The starting design is a minibinder of two helices joined by an acidic loop, and its target is an Ada family regulatory protein from Lactobacillales. All the structures and binding effects described here are predicted by computation, not measured.

Target sequence: MQQLFQPKFFTQSFDKQTPHMIYISKVDKKDRNHPRTLHSHSEIVKLILITGGQGNIFIDEEQVPVQKGDLVVYNSGVIHEEFFRNEAVSLYCIGLRGINEKGLQAGELVPEQSSPVFKTGELFPSIVNLFETCYFILEQRKSNYAMIVQQLFETLLILIKTNILLPGNDKSENSEKLAIVQNIKLYMDKNYTEEFKIKNLENNKQWQINPFYFAHKFKDIYGYSPIEYLQRRRIGEAQTLLITTNLSVTEIANSVDFNSSAYFSTIFKKIVSLSPKEYRKQYVKH

Starting design: MSIREKIKQIAQELLYLIEELQEMANNIDDDDDDPNNEDVKEIMAIIEIISILSDILDILYDLVQQ

Backbone model:
């Protein structure tokens, strides 16, 4: 591990409430098998970007899996250990001070109850470039390097705070299950003409969600059961077809995945308070 | 198995029953473009049953919440 420090005269110029970088470290895949037992530091927050491989981090008596593209945040005072069993991992680590986020305690960049692991997603190339540039400039120590590194770090910090360190972007179990519910809802919105059975979620490897949890959480978020939601999505499309086309009620029912025109008309009337024929007559003027 | 887990199991079975009843109602119309009143009455009865079961499912959700 190669650790590069900002000069002490530079870091000493910052007050307790101004975020500033203390050091940046680089760990290559070649550096494995050198466990570093780090004691918590009461004032240092750590940002760890996983740039290659996969492994586990140790947080609060648990090992948490990490992989390329993950950003790990250790609030100040968190007991942690950087070791990677079974896999070579490459990473950058920034140690920083001066974190005083609104609504959190001093030295807390993320809420204590959240997972410390976040996905960088589409921003990974930009974030890795900022880490790499900070490391390179600090390694070269050319004119104004300390100020340049600090400005790059401030840009990096703003970028991750506004785009990555968000509620629901952490890799906690609850955040992942919530994202799956939202993805299934988006699937239902797009694919409303296709068969959808909640029963099939039990064995679906793509989503890996319990049908009871899905149905319960879906209703909490969207106000309808998944079945009722899909019916309403289909009936809304049917309303459009009734006023913009000359298709028969039977043709419209089939186009929105109803097998029975009698069933379709009954559901339509329950939701819209008019039959399909009455709706077309009232909203299509000749 | 805890009572909470048994209630979750019952709620899941109820969810599947509602889905099955919906499929049954959707298959009553046998290709006749002029459905009779008996088919509509049967569909409406199934929808009424689904409504009652959905209300029970909501109670079960409340029981397992917290």
């Amino acid at each position: 591990m190669q650790q590069l420090f900002q000069p002490k005269f530079f870091t000493q110029s910052f007050d307790k409430q101004t975020p500033h970088m203390i050091y940046i470290s680089k760990v290559d895949k070649k550096d494995r098998n050198h466990p570093r037992t780090l004691h918590s530091h009461s004032e240092i927050v750590k940002l760890i970007l996983i740039t290659g491989g996969q492994g586990n981090i140790f947080i609060d008596e648990e090992q948490v899996p990490v992989q390329k593209g993950d950003l790990v945040v250790y609030n100040s005072g968190v007991i942690h250990e950087e070791f990677f069993r079974n896999e070579a991992v490459s990473l950058y680590c920034i140690g920083l001070r001066g974190i005083n986020e609104k609504g959190l305690q001093a030295g807390e960049l993320v809420p204590e109850q959240s997972s410390p692991v976040f996905k960088t997603g589409e921003l990974f190339p930009s974030i890795v470039n900022l880490f790499e540039t900070c490391y390179f400039i600090l390694e070269q120590r050319k004119s104004n390097y300390a100020m340049i590194v600090q400005q790059l770090f401030e840009t990096l910090l703003i970028l991750i705070k506004t785009n990555i360190l968000l509620p629901g972007n952490d890799k906690s179990e609850n955040s992942e299950k919530l994202a799956i519910v939202q993805n299934i809802k988006l699937y239902m919105d797009k694919n409303y003409t296709e068969e959808f059975k909640i029963k099939n979620l039990e064995n679906n490897k793509q989503w890996q969600i319990n049908p009871f949890y899905f149905a319960h959480k879906f209703k909490d978020i969207y106000g309808y059961s998944p079945i009722e939601y899909l019916q309403r999505r289909r009936i809304g499309e049917a309303q459009t077809l009734l006023i913009t086309t000359n298709l028969s009620v039977t043709e419209i029912a089939n186009s929105v995945d109803f097998n029975s025109s009698a069933y379709f008309s009954t559901i339509f009337k329950k939701i819209v308070s008019l039959s399909p024929k009455e709706y077309r007559k009232q909203y299509v003027k000749h | 198995m805890s009572i909470r887990e048994k209630i979750k199991q019952i709620a899941q079975e109820l969810l599947y029953l509602i889905e099955e009843l919906q499929e049954m109602a959707n298959n009553i119309d046998d290709d006749d473009d002029d459905p009779n009143n008996e088919d509509v009455k049967e569909i409406m009865a199934i929808i009424e049953i689904i409504s009652i079961l959905s209300d029970i499912l909501d109670i079960l959700y409340d029981l397992v919440q917290q």

The first helix runs from target Phe212 past Ile198 to the loop at Asn259 and Ser260. The second returns over target Tyr263 and Lys270 toward His216. Each mutant is built on, and compared with, the best design so far. Swapped residues are always the binder's, and the partners they touch are the target's.

Q: Glu19 hydrogen-bonds to the backbone of Ile198 and Lys199, while Ile47 rests on Tyr263, Thr266, Ile267 and Lys270. Does swapping glutamate 19 to phenylalanine and isoleucine 47 to glutamate disrupt association?

A: Yes, association is predicted to suffer. Phe19 packs without hydrogen bonding, and binder Glu23 loses its salt bridge to Lys197. Glu47 pairs with Lys270, but a charge may sit poorly against Ile267.

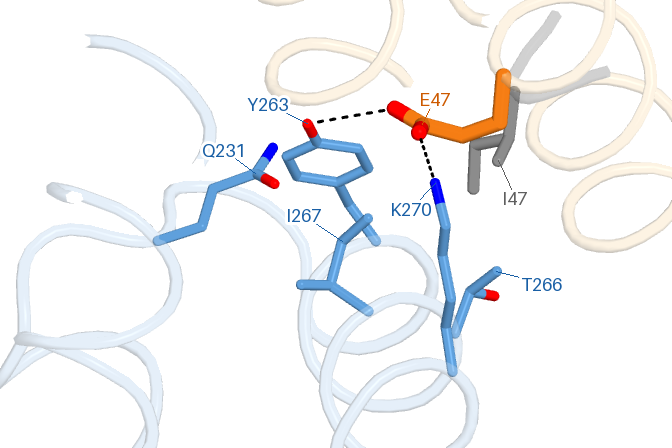
Isoleucine 47 to glutamate near target Tyr263, Ile267 and Lys270, with the old side chain gray, the new one orange and target residues blue. Dashes in these pictures mark polar contacts in a single prediction; the text goes by what most predictions agree on, which may be fewer bonds.

Q: Asn26 hydrogen-bonds to the backbone of Asn259 and Ser260, and Val64 touches Phe212. Is a mutant with asparagine 26 to tyrosine and valine 64 to glycine worth synthesizing for tighter binding?

A: No, it is predicted to bind worse. Tyr26 bonds to the backbone of Asp257 and Asn259 but loses Ser260. Glycine gives up Phe212 and may also loosen the helix.

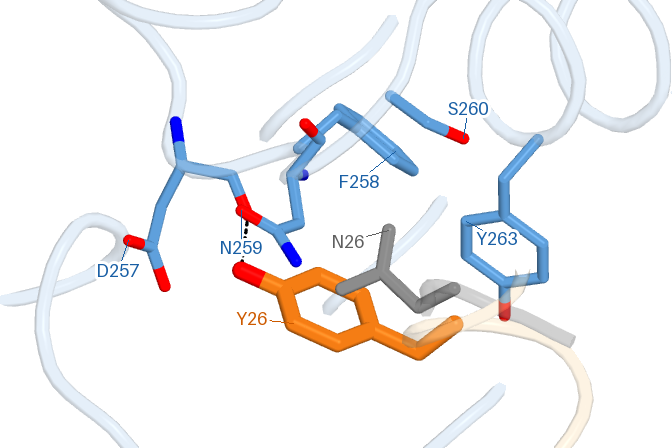
Asparagine 26 to tyrosine beside target Asp257, Asn259 and Ser260.

Q: Ile43 lies against Ala262, Tyr263 and Thr266, the last of which Met44 grazes. Is binding preserved with isoleucine 43 to leucine and methionine 44 to tryptophan?

A: No, predicted binding is reduced. Trp44 reaches Thr266 and Lys270, but Leu43 loses Thr266 and binder Ile47 leaves Tyr263. The new shapes may unsettle the helix's fit.

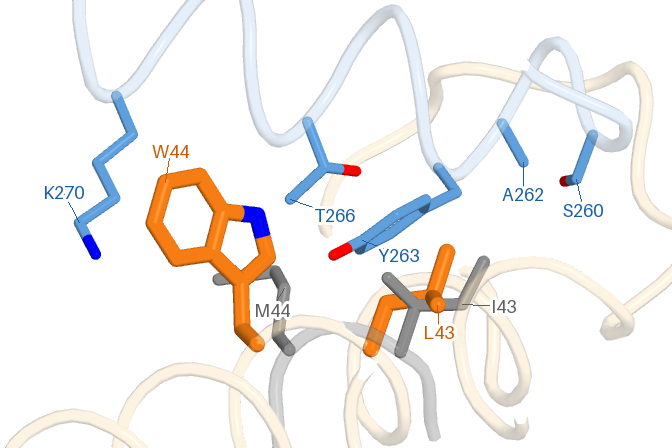
Isoleucine 43 to leucine and methionine 44 to tryptophan near target Tyr263, Thr266 and Lys270.

Q: Leu15 nestles among Ile198, Pro211 and Ala215, and Glu23 pairs with Lys197. Are leucine 15 to arginine and glutamate 23 to aspartate expected to enhance or reduce affinity?

A: They are expected to reduce it sharply, and no reliable bound arrangement emerges. Burying arginine in a hydrophobic patch is a plausible cause, though the shorter acid may contribute.

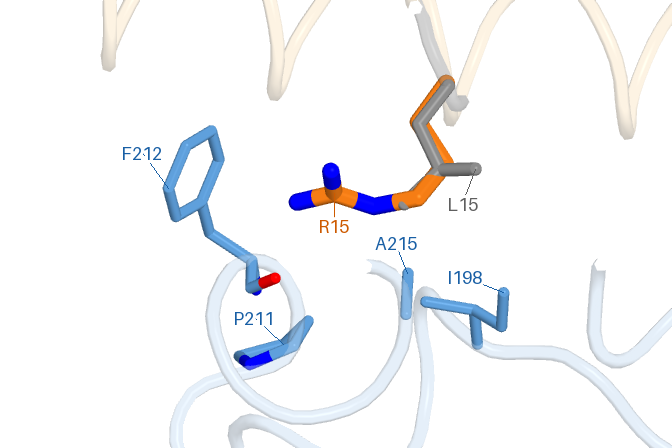
Leucine 15 to arginine near target Ile198, Pro211 and Ala215.

Q: Glu19 and Asn26 both hold target backbone, around Ile198 and Asn259 respectively. Do glutamate 19 to aspartate and asparagine 26 to alanine make a better binder?

A: No, a worse one, by prediction. Asp19 keeps the bond to Ile198 but loses Lys199. Ala26 only leans on Tyr263, and its missing hydrogen bonds may matter more.

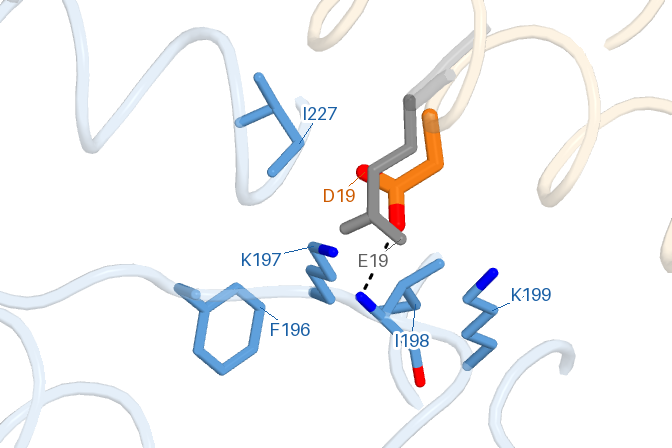
Glutamate 19 to aspartate beside target Ile198 and Lys199.

Q: Leu15 occupies the patch by Ile198, while Asp30 has no lasting partner. How would you describe the impact of leucine 15 to isoleucine and aspartate 30 to serine?

A: Positive for predicted binding, and both swaps carry forward. Ile15 stays hydrophobic, trading Pro211 for Phe212, and the backbone of Ser30 bonds to that of Ala262. Better packing or a better-seated loop could be responsible.

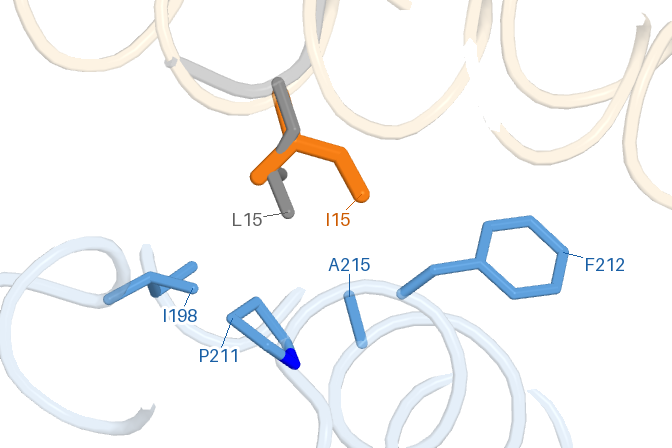
Leucine 15 to isoleucine among target Ile198, Pro211, Phe212 and Ala215.

Q: Asp33 brushes Ser265, and Tyr61 lies on Phe212 and His216. Do aspartate 33 to asparagine and tyrosine 61 to leucine disrupt association?

A: Yes, severely in the prediction. Leu61 keeps both partners, Asn33 makes only glancing contact, and binder Asn27 loses its bond to Asn259. Those target rings may prefer an aromatic neighbor, but the contacts hardly explain so large a drop.

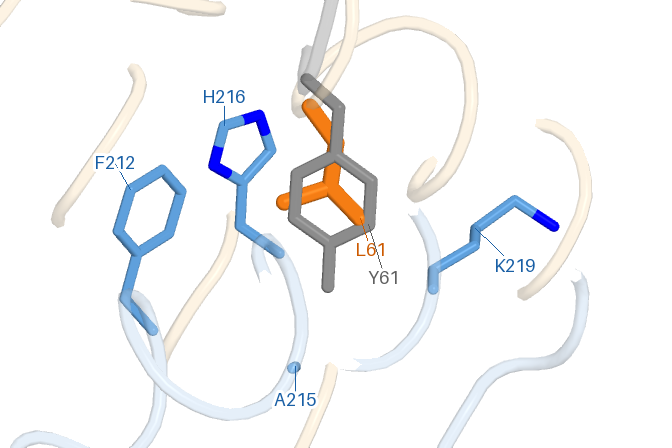
Tyrosine 61 to leucine against target Phe212 and His216.

Q: Gln12 hydrogen-bonds to Asn210, and Asp32 skims Ala262. Is a mutant with glutamine 12 to histidine and aspartate 32 to serine worth making?

A: Probably not; predicted binding looks unchanged, so neither swap is kept. His12 loses the bond but adds packing on Phe212, perhaps an even trade. Ser32 remains peripheral.

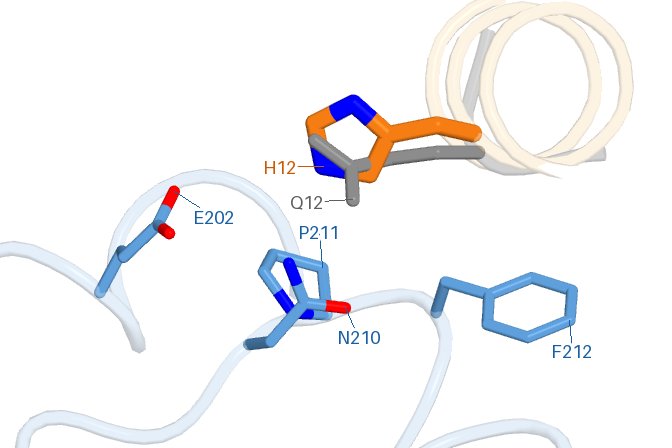
Glutamine 12 to histidine near target Asn210, Pro211 and Phe212.

Q: Asn26 grips the backbone of Asn259 and Ser260, with Asp32 just reaching Ala262. Is binding preserved with asparagine 26 to leucine and aspartate 32 to alanine?

A: No, computed binding falls steeply. Ala32 packs on Ala262, and Leu26 on Phe258, Asn259 and Tyr263, but the hydrogen bonds from binder positions 26 and 27 vanish. Leucine is about asparagine's size, which suggests that polarity matters here.

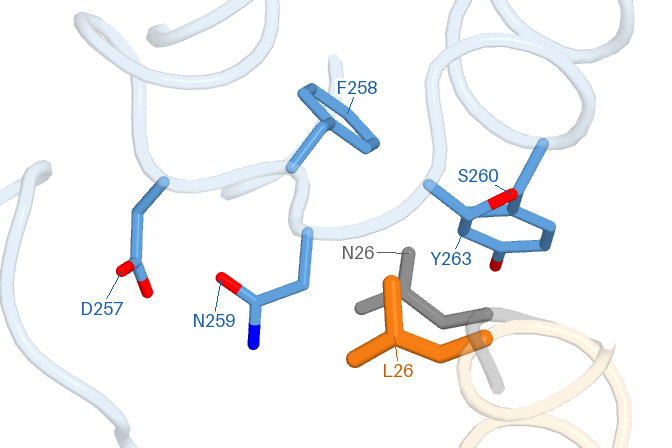
Asparagine 26 to leucine beside target Phe258, Asn259 and Tyr263.

Q: Glu19 now touches Lys197, Ile198 and Ile227, and Ser30 bonds to Ala262. Are glutamate 19 to lysine and serine 30 to glutamine expected to enhance or reduce affinity?

A: They are expected to reduce it. Gln30 keeps the backbone bond, but Lys19 retains only Ile227, and binder Glu23 parts from Lys197. The target's nearby lysines may repel the new positive charge.

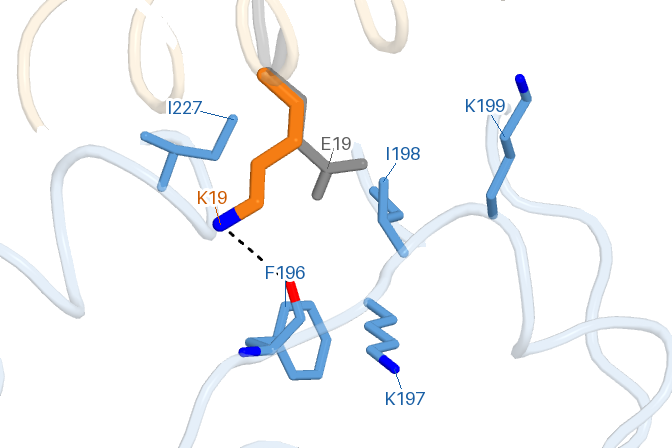
Glutamate 19 to lysine near target Lys197, Lys199 and Ile227.

Q: Lys8 rests on Phe212, and Asp58 forms a salt bridge with Lys219. Do lysine 8 to arginine and aspartate 58 to leucine make a better binder?

A: No, the prediction is a far worse one, with no dependable placement on the target. Leucine cannot pair with Lys219, making it the likelier culprit, though arginine is not cleared.

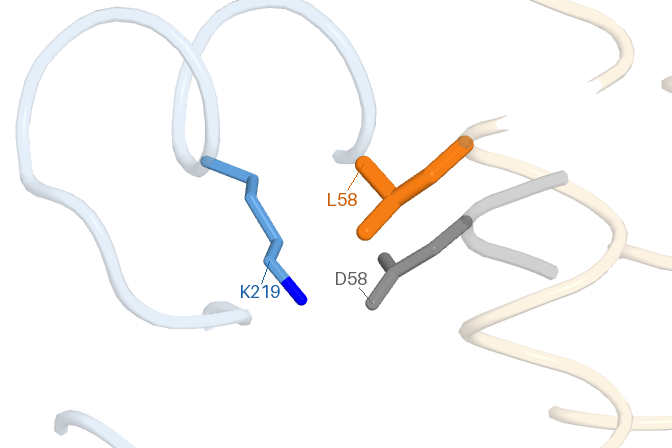
Aspartate 58 to leucine near target Lys219, with the mutant laid onto the earlier design's pose.

Q: Glu19 bonds to the Ile198 backbone, and Asp32 sits at the edge of Ala262. What is the impact of glutamate 19 to glycine and aspartate 32 to serine?

A: Negligible in the prediction, and neither is kept. Ser32 still skims Ala262, and Gly19 only grazes Ile227. Glutamate's contacts thus seem dispensable, so earlier losses probably reflect ill-suited replacements or their companion swaps.

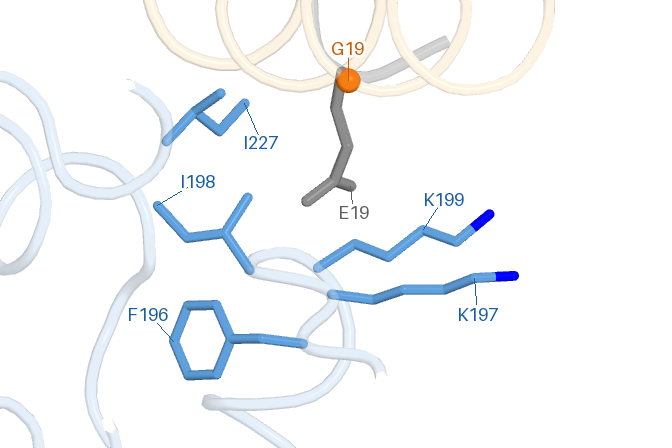
Glutamate 19 to glycine near target Ile198 and Ile227.

Q: Gln22 packs against Ile227, and Gln65 brushes His216. Do glutamine 22 to threonine and glutamine 65 to serine disrupt association?

A: No, association is predicted to improve, and both carry forward. Thr22 lightly touches Ile227, Gln231 and Tyr263, while Ser65 still brushes His216. These contacts do not account for the gain.

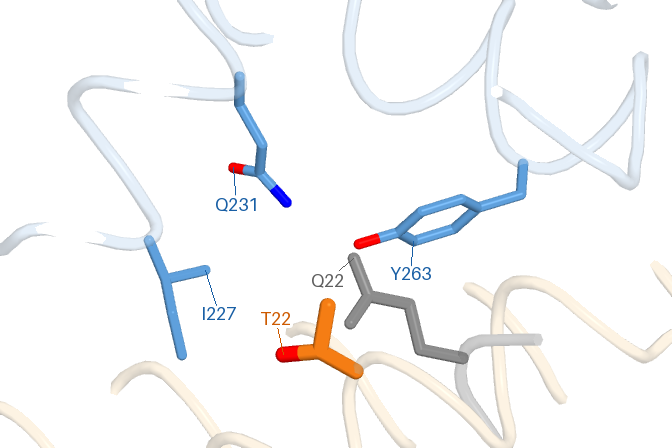
Glutamine 22 to threonine near target Ile227, Gln231 and Tyr263.

Q: Asp32 and Ser65 make only faint contact, with Ala262 and His216 respectively. Is a mutant with aspartate 32 to serine and serine 65 to aspartate worth synthesizing?

A: Likely yes; predicted binding tightens, and both carry forward. Asp65 hydrogen-bonds to His216, while Ser32 stays marginal. Ser32 also appeared in two neutral mutants, which points toward Asp65 without isolating it.

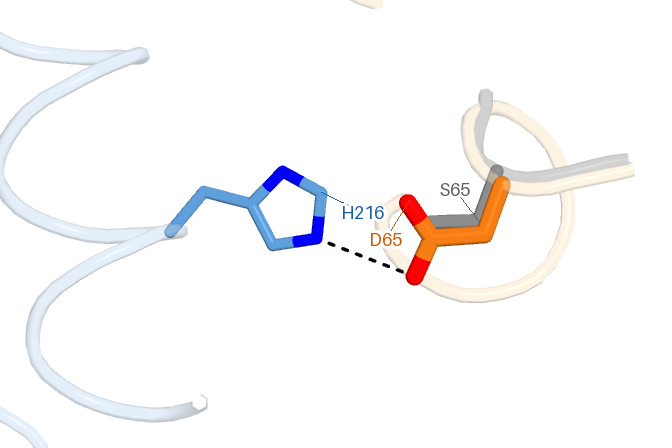
Serine 65 to aspartate beside target His216.

Q: Lys8 lies on Phe212, and Asn26 holds the backbone of Asn259 and Ser260. Is binding preserved with lysine 8 to glutamate and asparagine 26 to aspartate?

A: Yes, it is essentially preserved in the model, and neither swap is kept. Glu8 still packs on Phe212, so charge seems unimportant there. Asp26, shaped like asparagine, maintains the backbone bonds.

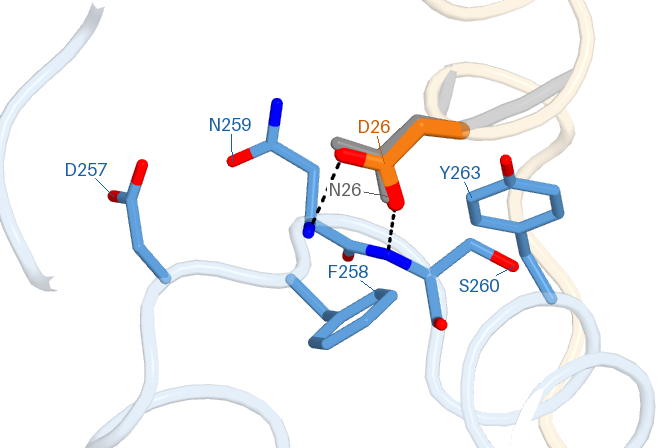
Asparagine 26 to aspartate beside target Asn259, Ser260 and Tyr263.

Q: Asn27 hydrogen-bonds to Asn259, and Asp58 pairs with Lys219. Are asparagine 27 to valine and aspartate 58 to tryptophan expected to enhance or reduce affinity?

A: They are expected to reduce it greatly. Val27 has no steady partner, Trp58 turns to Phe212 and His216, and binder Ser30 loses its bonds to Ser261 and Ala262. Added packing apparently cannot replace these polar links.

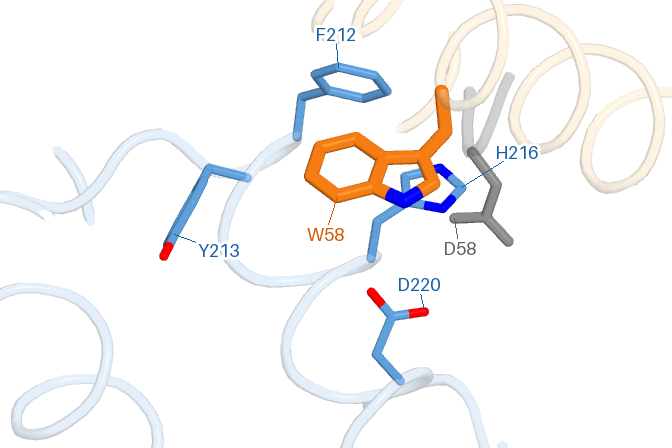
Aspartate 58 to tryptophan near target Phe212 and His216, with the old binder laid onto the new pose.

Q: Asn26 bonds to the loop at Asn259, while Ser51 has no regular contact. Do asparagine 26 to aspartate and serine 51 to aspartate make a better binder?

A: No, predicted binding is about the same, and neither is kept. Asp26 again holds the backbone. Asp51 gains a salt bridge to Lys270, perhaps too exposed to water to add much.

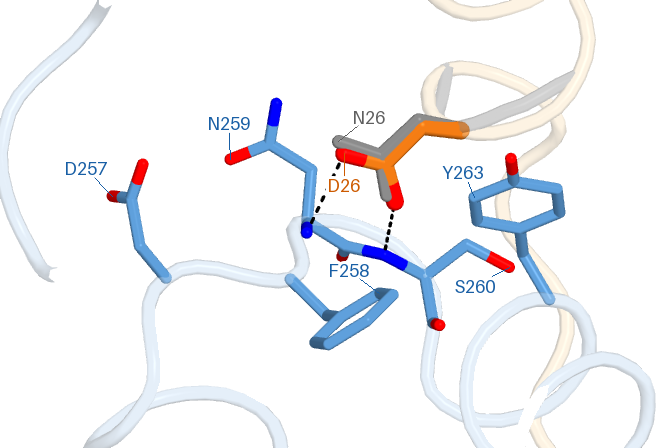
Asparagine 26 to aspartate near target Phe258, Asn259 and Ser260.

The best design overall carries leucine 15 to isoleucine, glutamine 22 to threonine, aspartates 30 and 32 to serine, and glutamine 65 to aspartate. It is predicted to bind far better than the start, with a confidently modelled interface.

Final design: MSIREKIKQIAQELIYLIEELTEMANNIDSDSDDPNNEDVKEIMAIIEIISILSDILDILYDLVDQ

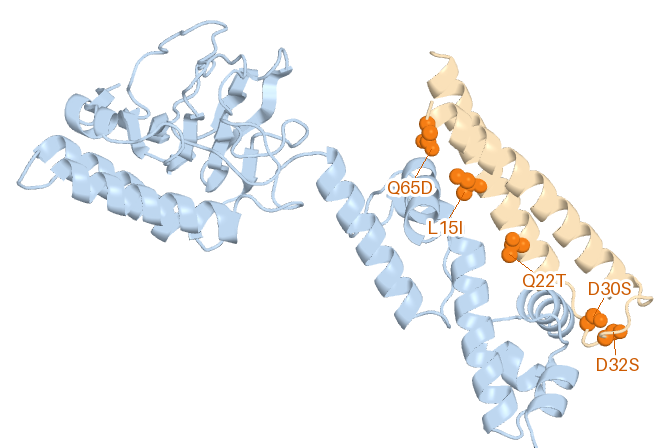
The final complex, with the target pale blue, the binder pale orange and side chains that differ from the start as orange spheres.

Because the swaps come in pairs, lessons about single positions are inferences. The predictions favor hydrophobic side chains at binder position 15, against target Ile198, Phe212 and Ala215, and at 43 and 47, around target Tyr263. Isoleucine serves at all three. They also favor aromatic tyrosine at 61, against target Phe212 and His216.

The favored polar anchors are asparagine or aspartate at binder position 26 for the target's Asn259 and Ser260 backbone, asparagine at 27 for Asn259, and aspartates at 58 and 65 for Lys219 and His216. Binder Ser30 adds backbone bonds to Ser261 and Ala262, while positions 8, 12 and 32 appear more forgiving. The predictions argue against charges at 15 or 47, a positive charge at 19, and hydrophobic replacements at 26, 27 or 58.